Biochemist: A phenylalanine on a helix, with a lysine next door, catches my eye at this site on the ATP11 protein from Oligohymenophorea. The binder is an antibody Fv.

Target: MKLSLIERESRDNVVDIWMKYHNNRNENVAYAISKKEYQKLTDRVKQSPMFLMPVKKNENDGNHFMMIGQGQEKTFMYTFLEDFKNNQTNAQPYFVLTIFDELLDKKDIALVRGDIINYKIDKNQANMVLNYSLSSYLKDDLYNKFVYNFNHQTHEFSFDDFKSHFKLE

Starting design: VH: QVQLVQSGAEVKKPGASVKVSCKASGYIFGPVLINWMRQAPGQGLEWMGWIFPATGVTTYADKFQGRVTFTLDTSISTAYMELSRLRSDDTAVYYCARSRLLGYGILEYWGQGTLVTVSS VL: DVVMTQSPLSLPVTLGQPASISCRSSQSLLLSNGLNILHWYLQKPGQSPQLLIYLASNRASGVPDRFSGSGSGTDFTLKISRVEAEDVGVYYCMQAFQSPLTFGQGTKLEIK

A model of the two together, with the target as the first chain:
Amino acid sequence: MKLSLIERESRDNVVDIWMKYHNNRNENVAYAISKKEYQKLTDRVKQSPMFLMPVKKNENDGNHFMMIGQGQEKTFMYTFLEDFKNNQTNAQPYFVLTIFDELLDKKDIALVRGDIINYKIDKNQANMVLNYSLSSYLKDDLYNKFVYNFNHQTHEFSFDDFKSHFKLE
Amino acid sequence: QVQLVQSGAEVKKPGASVKVSCKASGYIFGPVLINWMRQAPGQGLEWMGWIFPATGVTTYADKFQGRVTFTLDTSISTAYMELSRLRSDDTAVYYCARSRLLGYGILEYWGQGTLVTVSS
Amino acid sequence: DVVMTQSPLSLPVTLGQPASISCRSSQSLLLSNGLNILHWYLQKPGQSPQLLIYLASNRASGVPDRFSGSGSGTDFTLKISRVEAEDVGVYYCMQAFQSPLTFGQGTKLEIK
């Protein structure tokens, strides 16, 4: 979708068009954040680029597998933790978030797209990963406990608290 | 300054088990792996596997699968390697070493080594 | 498993002269991003191994510039431009391209 084509729309209409366009597609998920959220997110990604992110096999089941997320500037790449058991150099992503800031100043909005690669996760799982990732960076308590500690204070990172928060068992 | 300090030398009989500790001190940066290697007297280095301290996830080299267990005590920043059903050819110096999770397997910091002697 | 083969296994060198150590892997260590996943370690007498060169050609922190690494794919070389007494020990190459991580047999460097 070309952002220039929706530039004249109101903020709410831009979000509606973005969400409808991507929600009708199996290979994408979509979201939108404010300029204030964008600034907080990008600052925190620069400070703490790596994070742990679960993928649940369904919404009501504690069964899961784990991804390592890496943020760089306006992109998040997600790789399966299991893949590193056989190949410590495997950085193949299976989910990628991209943040688009072209309308940031004009409409107080950054658009977010998640791209599913090789169908290793489904659309429901991708939506959960997108929402968990953003909330982990944007909610101060979650950021401090699960992202900052993971990058900077590993002895303060509690995997038990992490599992409890995400209802993984 | 990162330091990996291992437990002292051990003498064991065939069939016994040994548990070697590796205590990390100084700055610990979250996305790291603790690797275990061994070196038989006068011989080269052999990788045994790693543990990811943040989650407890492990991987073991096939040769040691079923005999080795990696564990953690995060409260004292210590990783453990336990090797069971010891044989005389398990006599070696055992090393822990740290790598970064997405760091291309670079073994940047090594413990001082622990001699395990297996003799009847 | 990736087999790592070093030559020579014994390397007597006159102090101040150059030294060269070869490492060959049974398969390519070249990743699609252009990095060679090969590292060099030095084990000085009575010590644990220490990192010397990473990703084929990058010197670790504190390593003198008389050490250099080169090569790509399956063939790699460690060079010391002028050997000093403190360089004595066993040099190992190691691949981390895939599990299990594997080391060369070692090259024992001695002063003549």
């Amino acid at each position: 979708m070309k952002l220039s084509l929706i530039e004249r729309e109101s903020r709410d209409n831009v979000v509606d068009i973005w969400m409808k366009y991507h929600n009708n597609r199996n290979e994408n998920v979509a979201y939108a954040i404010s300029k204030k959220e964008y600034q907080k997110l990008t600052d925190r990604v620069k400070q703490s680029p790596m994070f742990l992110m679960p993928v649940k096999k369904n919404e009501n089941d504690g069964n899961h597998f784990m991804m390592i997320g890496q943020g760089q500037e306006k992109t998040f790449m997600y790789t399966f933790l299991e893949d590193f058991k056989n190949n410590q150099t495997n950085a193949q992503p299976y989910f990628v978030l991209t943040i688009f800031d072209e309308l940031l100043d004009k409409k107080d909005i950054a658009l977010v797209r998640g791209d599913i690669i090789n169908y290793k996760i489904d659309k429901n799982q991708a939506n959960m990963v997108l929402n968990y990732s953003l909330s982990s960076y944007l909610k101060d308590d979650l950021y401090n406990k699960f992202v900052y500690n993971f990058n900077h204070q590993t002895h303060e990172f509690s995997f038990d608290d992490f599992k409890s928060h995400f209802k993984l068992e | 300054q990162v330091q990996l300090v291992q437990s002292g030398a051990e003498v064991k009989k065939p069939g016994a088990s040994v548990k070697v500790s590796c205590k990390a001190s100084g700055y610990i940066f979250g996305p790291v792996l603790i690797n275990w290697m061994r070196q038989a007297p006068g011989q080269g280095l052999e990788w045994m596997g790693w543990i990811f301290p943040a989650t407890g996830v492990t991987t073991y080299a096939d040769k040691f699968q079923g005999r080795v267990t990696f564990t953690l005590d995060t409260s004292i920043s210590t990783a453990y390697m336990e090797l069971s059903r010891l044989r005389s050819d398990d006599t070696a110096v055992y090393y822990c070493a740290r790598s970064r999770l997405l760091g291309y397997g670079i073994l940047e910091y090594w413990g001082q080594g622990t001699l395990v002697t297996v003799s009847s | 498993d990736v087999v790592m083969t070093q030559s020579p296994l014994s390397l007597p060198v006159t102090l101040g002269q150059p030294a060269s150590i070869s490492c060959r892997s049974s398969q390519s260590l070249l990743l699609s991003n252009g990095l060679n996943i090969l590292h060099w370690y030095l084990q000085k007498p009575g010590q644990s191994p220490q990192l010397l060169i990473y990703l084929a050609s990058n010197r670790a922190s504190g390593v003198p510039d008389r050490f250099s690494g080169s090569g790509s794919g399956t063939d790699f070389t460690l060079k010391i431009s002028r050997v000093e007494a403190e360089d004595v020990g066993v040099y190992y190459c190691m691949q981390a391209f895939q599990s299990p991580l594997t080391f060369g047999q070692g090259t024992k460097l001695e002063i003549k």

How should I read the results?

Structural biologist: Every structure and binding effect here is predicted, and none is measured. H: and L: mark the antibody's heavy and light chains, and unprefixed residues belong to the target. Numbering runs sequentially along each chain.

Biochemist: Should H:Ala54Leu go into the affinity-maturation round?

Structural biologist: No, it is predicted to undermine binding severely. This CDR-H2 alanine rests against Phe150 and Phe157. With leucine the antibody cannot be placed reliably, so I can only infer that there is too little room beside those rings. The starting design remains the current lead.

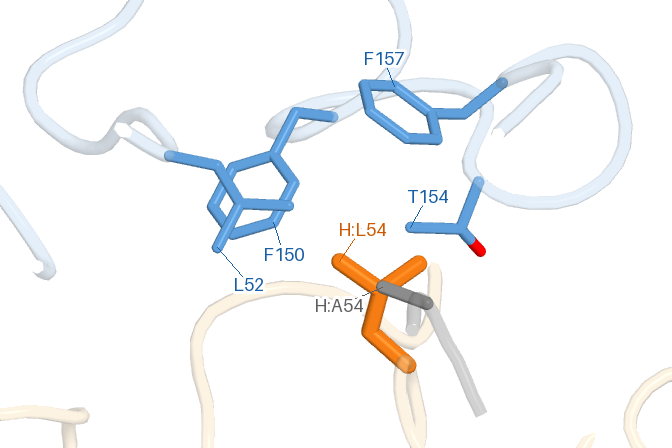
H:Ala54Leu, with the old side chain gray, the new one orange, and target residues Leu52, Phe150, Thr154 and Phe157 blue. The close-ups each come from a single predicted structure, whose polar contacts are dashed; the description keeps to bonds found in a majority of the models.

Biochemist: What is the impact of H:Ile28Leu/H:Thr58Val?

Structural biologist: Predicted binding strength decreases, so both are dropped. In CDR-H1, isoleucine grazes His152 and Thr154, while leucine grazes only Thr154. In CDR-H2, valine skims Lys85 just as threonine does. Such faint contacts don't explain the decline or identify the substitution responsible.

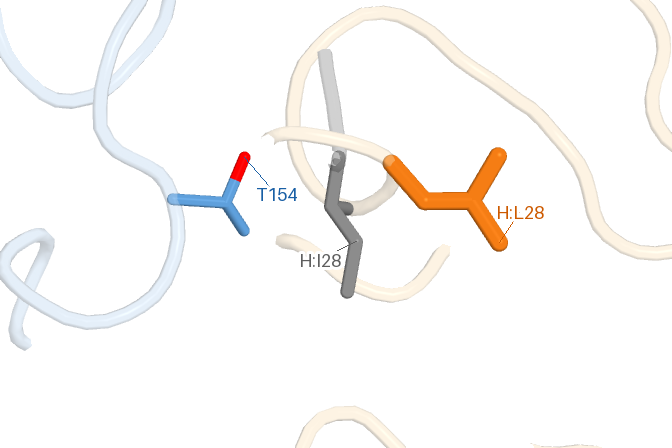
H:Ile28Leu beside target Thr154.

Biochemist: Does H:Leu102Phe/L:Phe97Trp reduce affinity?

Structural biologist: Yes, predicted affinity falls sharply, and the current lead stands. H:Leu102 in CDR-H3 nestles against Met50, Gln70 and Phe84, while L:Phe97 in CDR-L3 hydrogen-bonds to Thr89 through its backbone. The new design has no trustworthy binding geometry. Both side chains grow, so crowding is plausible at either position.

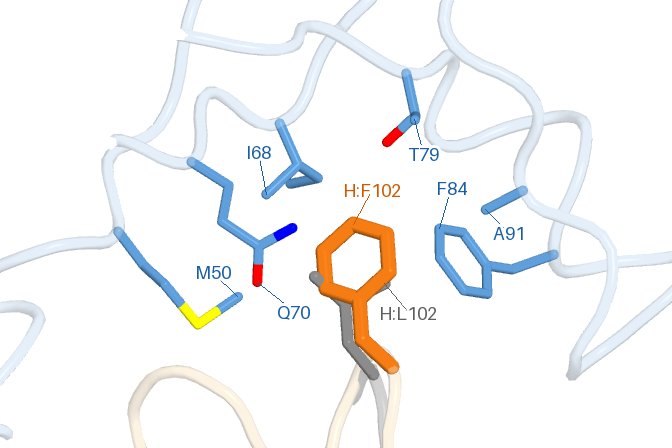
H:Leu102Phe among target residues including Met50, Ile68, Gln70 and Phe84.

Biochemist: Is H:Thr55Ile favourable or unfavourable?

Structural biologist: Favourable, by prediction, and this design becomes the current lead. Both side chains lie against Leu52 and Phe159, but isoleucine replaces a hydroxyl with hydrocarbon, which probably suits those nonpolar partners. Elsewhere, H:Leu33 and H:Leu101 gain contact with Phe84, H:Val57 replaces H:Thr59 against Lys85, and H:Phe52 loses Leu81.

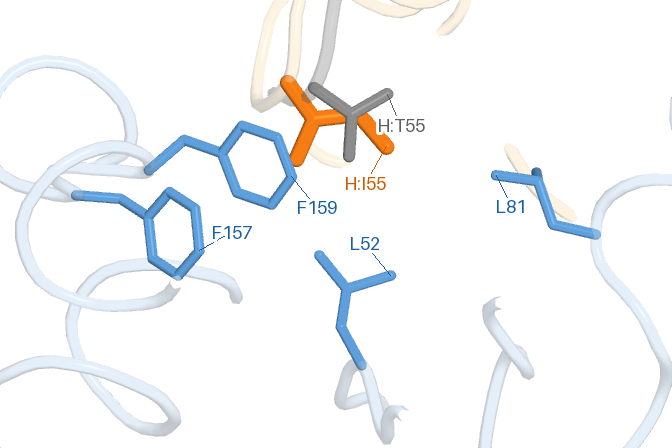
H:Thr55Ile with target Leu52, Leu81, Phe157 and Phe159.

Biochemist: Any binding benefit from H:Leu102Met?

Structural biologist: Yes, a predicted benefit, and it joins the current lead. Methionine meets Met50, Ile68, Gln70 and Phe84, the same partners leucine has by this stage. H:Ala54 picks up Phe157, while L:Ile37 loses Thr89. My inference is that a flexible, unbranched chain fits this largely hydrophobic patch more comfortably.

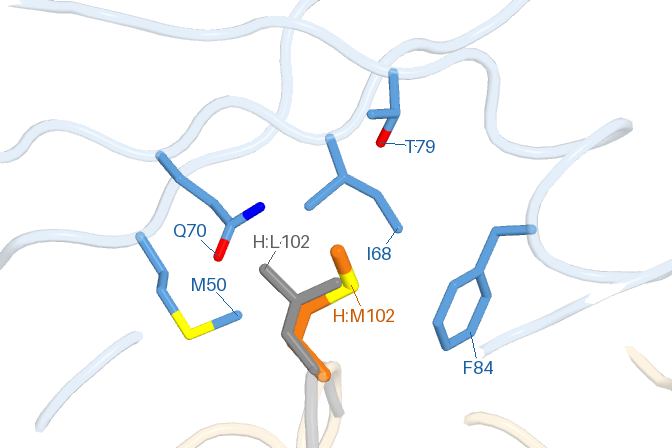
H:Leu102Met with target Met50, Ile68, Gln70, Thr79 and Phe84.

Biochemist: Should H:Val57Ala be carried forward?

Structural biologist: No, it is expected to weaken binding. This CDR-H2 valine leans on Leu81 and Lys85, whereas alanine hardly reaches either. Removing two methyl groups probably sacrifices useful packing against the leucine and the hydrocarbon stem of the lysine.

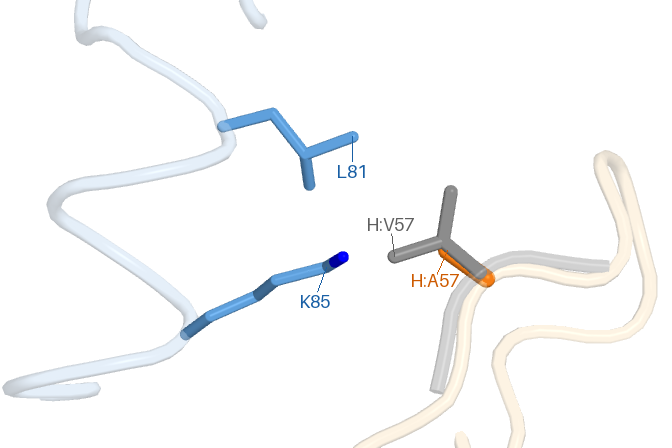
H:Val57Ala beside target Leu81 and Lys85.

Biochemist: How does H:Tyr27Arg/H:Arg100Lys affect binding strength?

Structural biologist: Computed binding strength increases, and both enter the current lead. H:Tyr27 in CDR-H1 hydrogen-bonds to the His152 backbone, yet its replacement makes no lasting target contact. Neither arginine nor lysine at CDR-H3 position 100 makes one either. The contacts leave this gain unexplained, and neither substitution can take the credit alone.

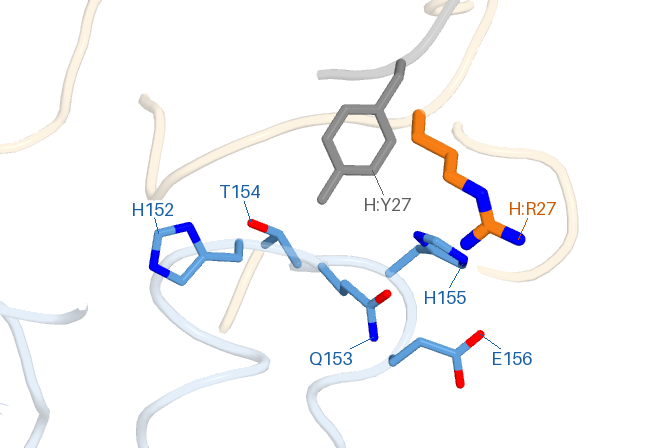
H:Tyr27Arg near the target stretch from His152 to Glu156.

Biochemist: Does L:Leu31Thr lower affinity?

Structural biologist: Yes, modelled affinity decreases, so leucine stays. From CDR-L1 it sits against Asn90, while threonine only brushes Thr89. L:Ser99 gains a hydrogen bond to the Lys85 backbone, but the L:Ala96 backbone loses one to Thr89. The shorter side chain may support this target loop less well.

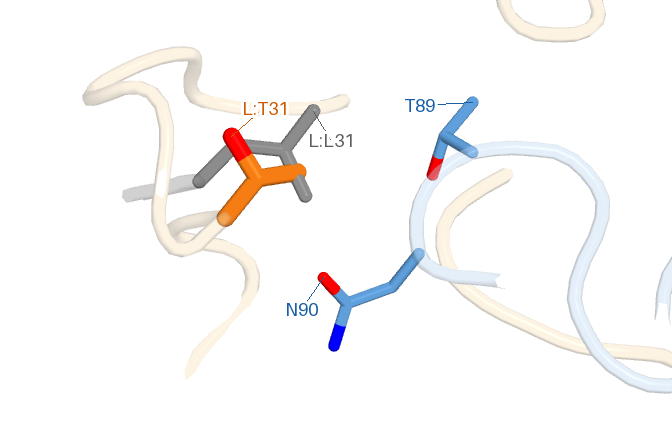
L:Leu31Thr beside target Thr89 and Asn90.

Biochemist: Is H:Phe29Ser/L:Ser99Asn favourable or unfavourable?

Structural biologist: It is predicted to be favourable, and the pair passes into the current lead. At heavy position 29, both old and new residues merely graze Asn151. In CDR-L3, L:Ser99 by now only skims Lys85 and Asn86, whereas asparagine hydrogen-bonds to the backbone of both. H:Thr59 also gains a bond to the Lys85 backbone. The amide's longer reach is an attractive explanation, but no design separates the two substitutions.

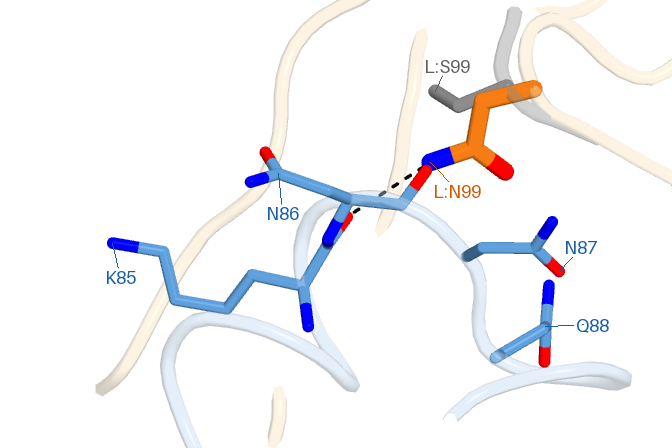
L:Ser99Asn with target Lys85, Asn86, Asn87 and Gln88.

Biochemist: Any binding benefit from H:Ile28Tyr?

Structural biologist: Neither benefit nor harm is predicted, so the current lead is unchanged. Isoleucine brushes His152, and tyrosine brushes both Asn151 and His152. The ring apparently finds little to grip at this edge of the interface.

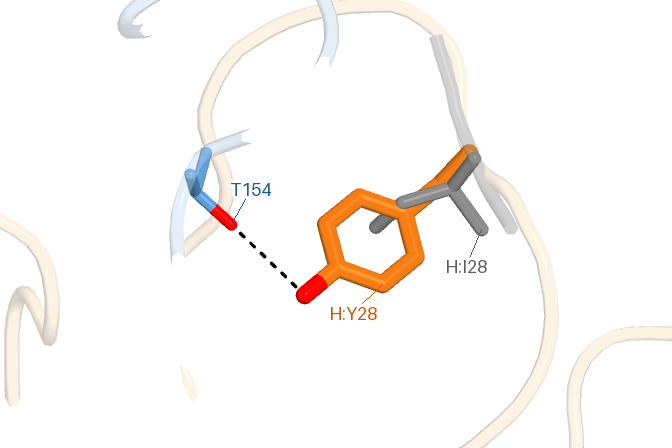
H:Ile28Tyr near target Thr154.

Biochemist: Does H:Trp50Val belong in the maturation round?

Structural biologist: No, predicted binding suffers badly. This CDR-H2 tryptophan presses against Phe84 and Lys85, while valine manages only a slight touch on Gln88. H:Thr59 loses its bond to Lys85, and L:Asn99 now bonds to the Asn86 backbone through its own backbone instead of its side chain. H:Asn35 gains a hydrogen bond to Gln88 and H:Phe52 regains Leu81, but these seemingly cannot replace the broad indole surface.

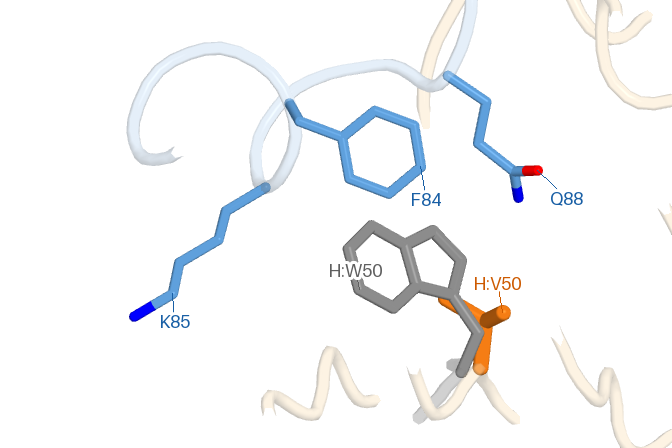
H:Trp50Val with target Phe84, Lys85 and Gln88.

Biochemist: What does H:Leu33Phe/H:Thr59Tyr do to binding strength?

Structural biologist: It decreases steeply in the prediction, and neither is kept. H:Leu33 in CDR-H1 rests on Phe84, but phenylalanine finds no stable partner. Tyrosine trades threonine's hydrogen bond to the Lys85 backbone for a glancing contact. H:Trp50 also loses Phe84, and L:Asn99 loses its bond to Asn86. One or both new rings may disturb the fit around this helix.

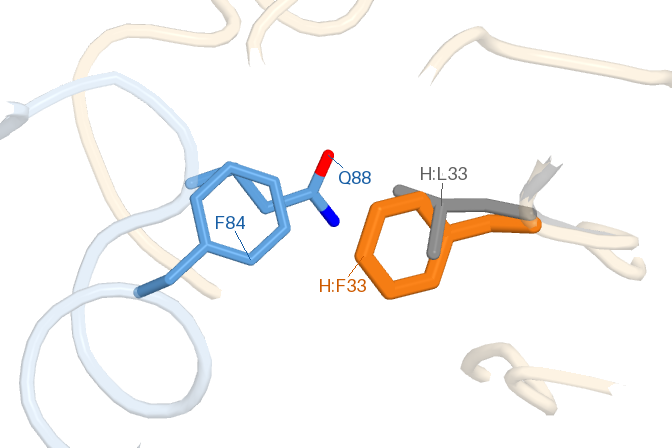
H:Leu33Phe beside target Phe84 and Gln88.

Biochemist: Does H:Ile28Gln reduce affinity?

Structural biologist: No, predicted affinity holds about steady, and the current lead keeps isoleucine. Glutamine retains the faint contact with His152 and adds another with Thr154. Taken with the tyrosine design, that suggests this side chain contributes little directly.

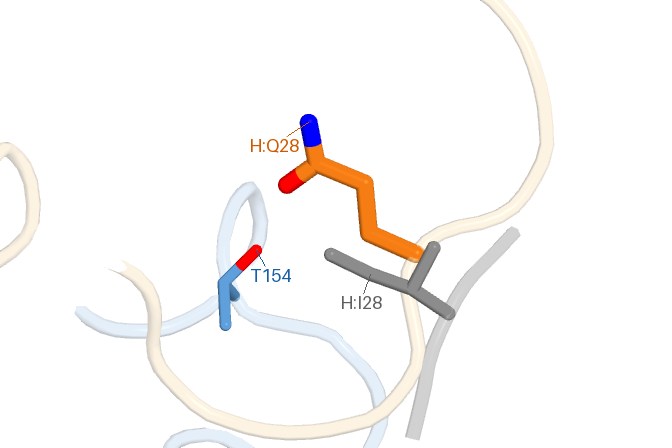
H:Ile28Gln near target Thr154.

Biochemist: Is H:Gly30Asp/H:Leu33Ser favourable or unfavourable?

Structural biologist: Strongly unfavourable, as modelled, so both are left out. H:Gly30 makes a backbone-to-backbone hydrogen bond with Asn151, which aspartate only grazes. Serine gives up leucine's contact with Phe84 and just reaches Gln88. H:Leu101 loses Ile68, although H:Pro31 gains Asn151 and H:Trp50 gains Gln88. The loop may need glycine's backbone freedom, leucine's particular nonpolar shape, or both.

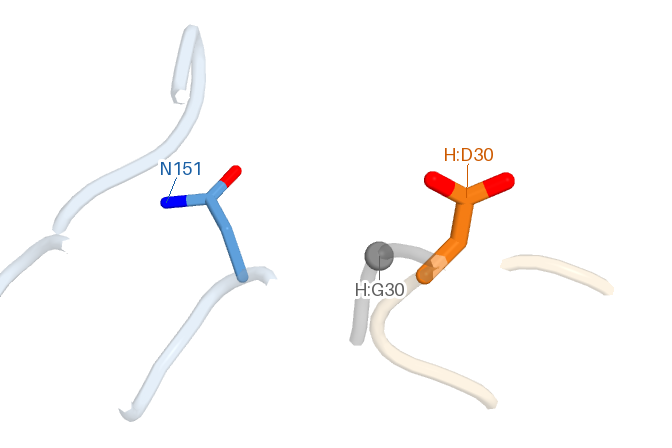
H:Gly30Asp beside target Asn151.

Biochemist: Any binding benefit from H:Thr58Tyr?

Structural biologist: The prediction shows no real gain or loss, so threonine stays. Either residue scarcely meets Lys85, though neighbouring H:Val57 loses its packing there. The side chain probably points away from the target.

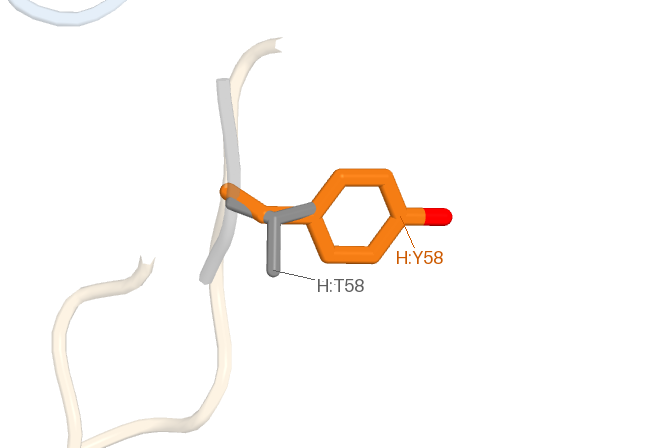
H:Thr58Tyr, with no target residue close enough to be drawn.

Biochemist: Which design comes out best overall?

Structural biologist: The current lead, carrying H:Tyr27Arg/H:Phe29Ser/H:Thr55Ile/H:Arg100Lys/H:Leu102Met/L:Ser99Asn. It is predicted to bind far better than the starting design, and its interface is modelled with confidence.

Final design: VH: QVQLVQSGAEVKKPGASVKVSCKASGRISGPVLINWMRQAPGQGLEWMGWIFPAIGVTTYADKFQGRVTFTLDTSISTAYMELSRLRSDDTAVYYCARSKLMGYGILEYWGQGTLVTVSS VL: DVVMTQSPLSLPVTLGQPASISCRSSQSLLLSNGLNILHWYLQKPGQSPQLLIYLASNRASGVPDRFSGSGSGTDFTLKISRVEAEDVGVYYCMQAFQNPLTFGQGTKLEIK

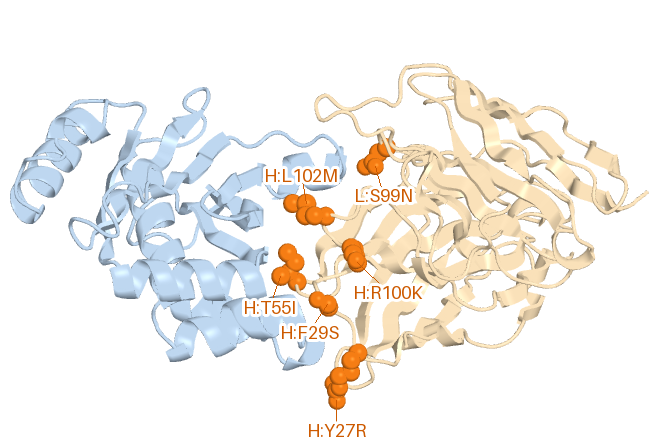
The whole final complex, with the target pale blue, the binder pale orange, and side chains that differ from the start as orange spheres.

Biochemist: So what does this target want from a binder?

Structural biologist: The predictions favour closely fitted hydrophobic packing. Phe84 is met by H:Leu33, H:Trp50, H:Leu101 and H:Met102, with the last two also covering Met50 and Ile68. Phe150 is met by H:Pro31, H:Phe52, H:Ala54 and H:Leu101. Single substitutions in the heavy chain support a large aromatic at 50, a small residue at 54, branched nonpolar side chains at 55 and 57, and flexible methionine at 102.

Around that core, they favour L:Leu31 against Thr89 and Asn90, along with hydrogen bonds to the target backbone: H:Gly30 to Asn151, H:Thr59 to Lys85, and L:Asn99 to Lys85 and Asn86. Those three bonding residues are varied only in pairs, so their individual worth is less certain.

The predictions argue against enlarging H:Ala54 or shrinking H:Trp50, H:Val57 or L:Leu31. Paired substitutions also suggest caution about replacing H:Gly30 or H:Leu33, and about adding aromatic bulk at heavy positions 59 and 102 or light position 97. Nothing tried at heavy positions 28 and 58 improves predicted binding.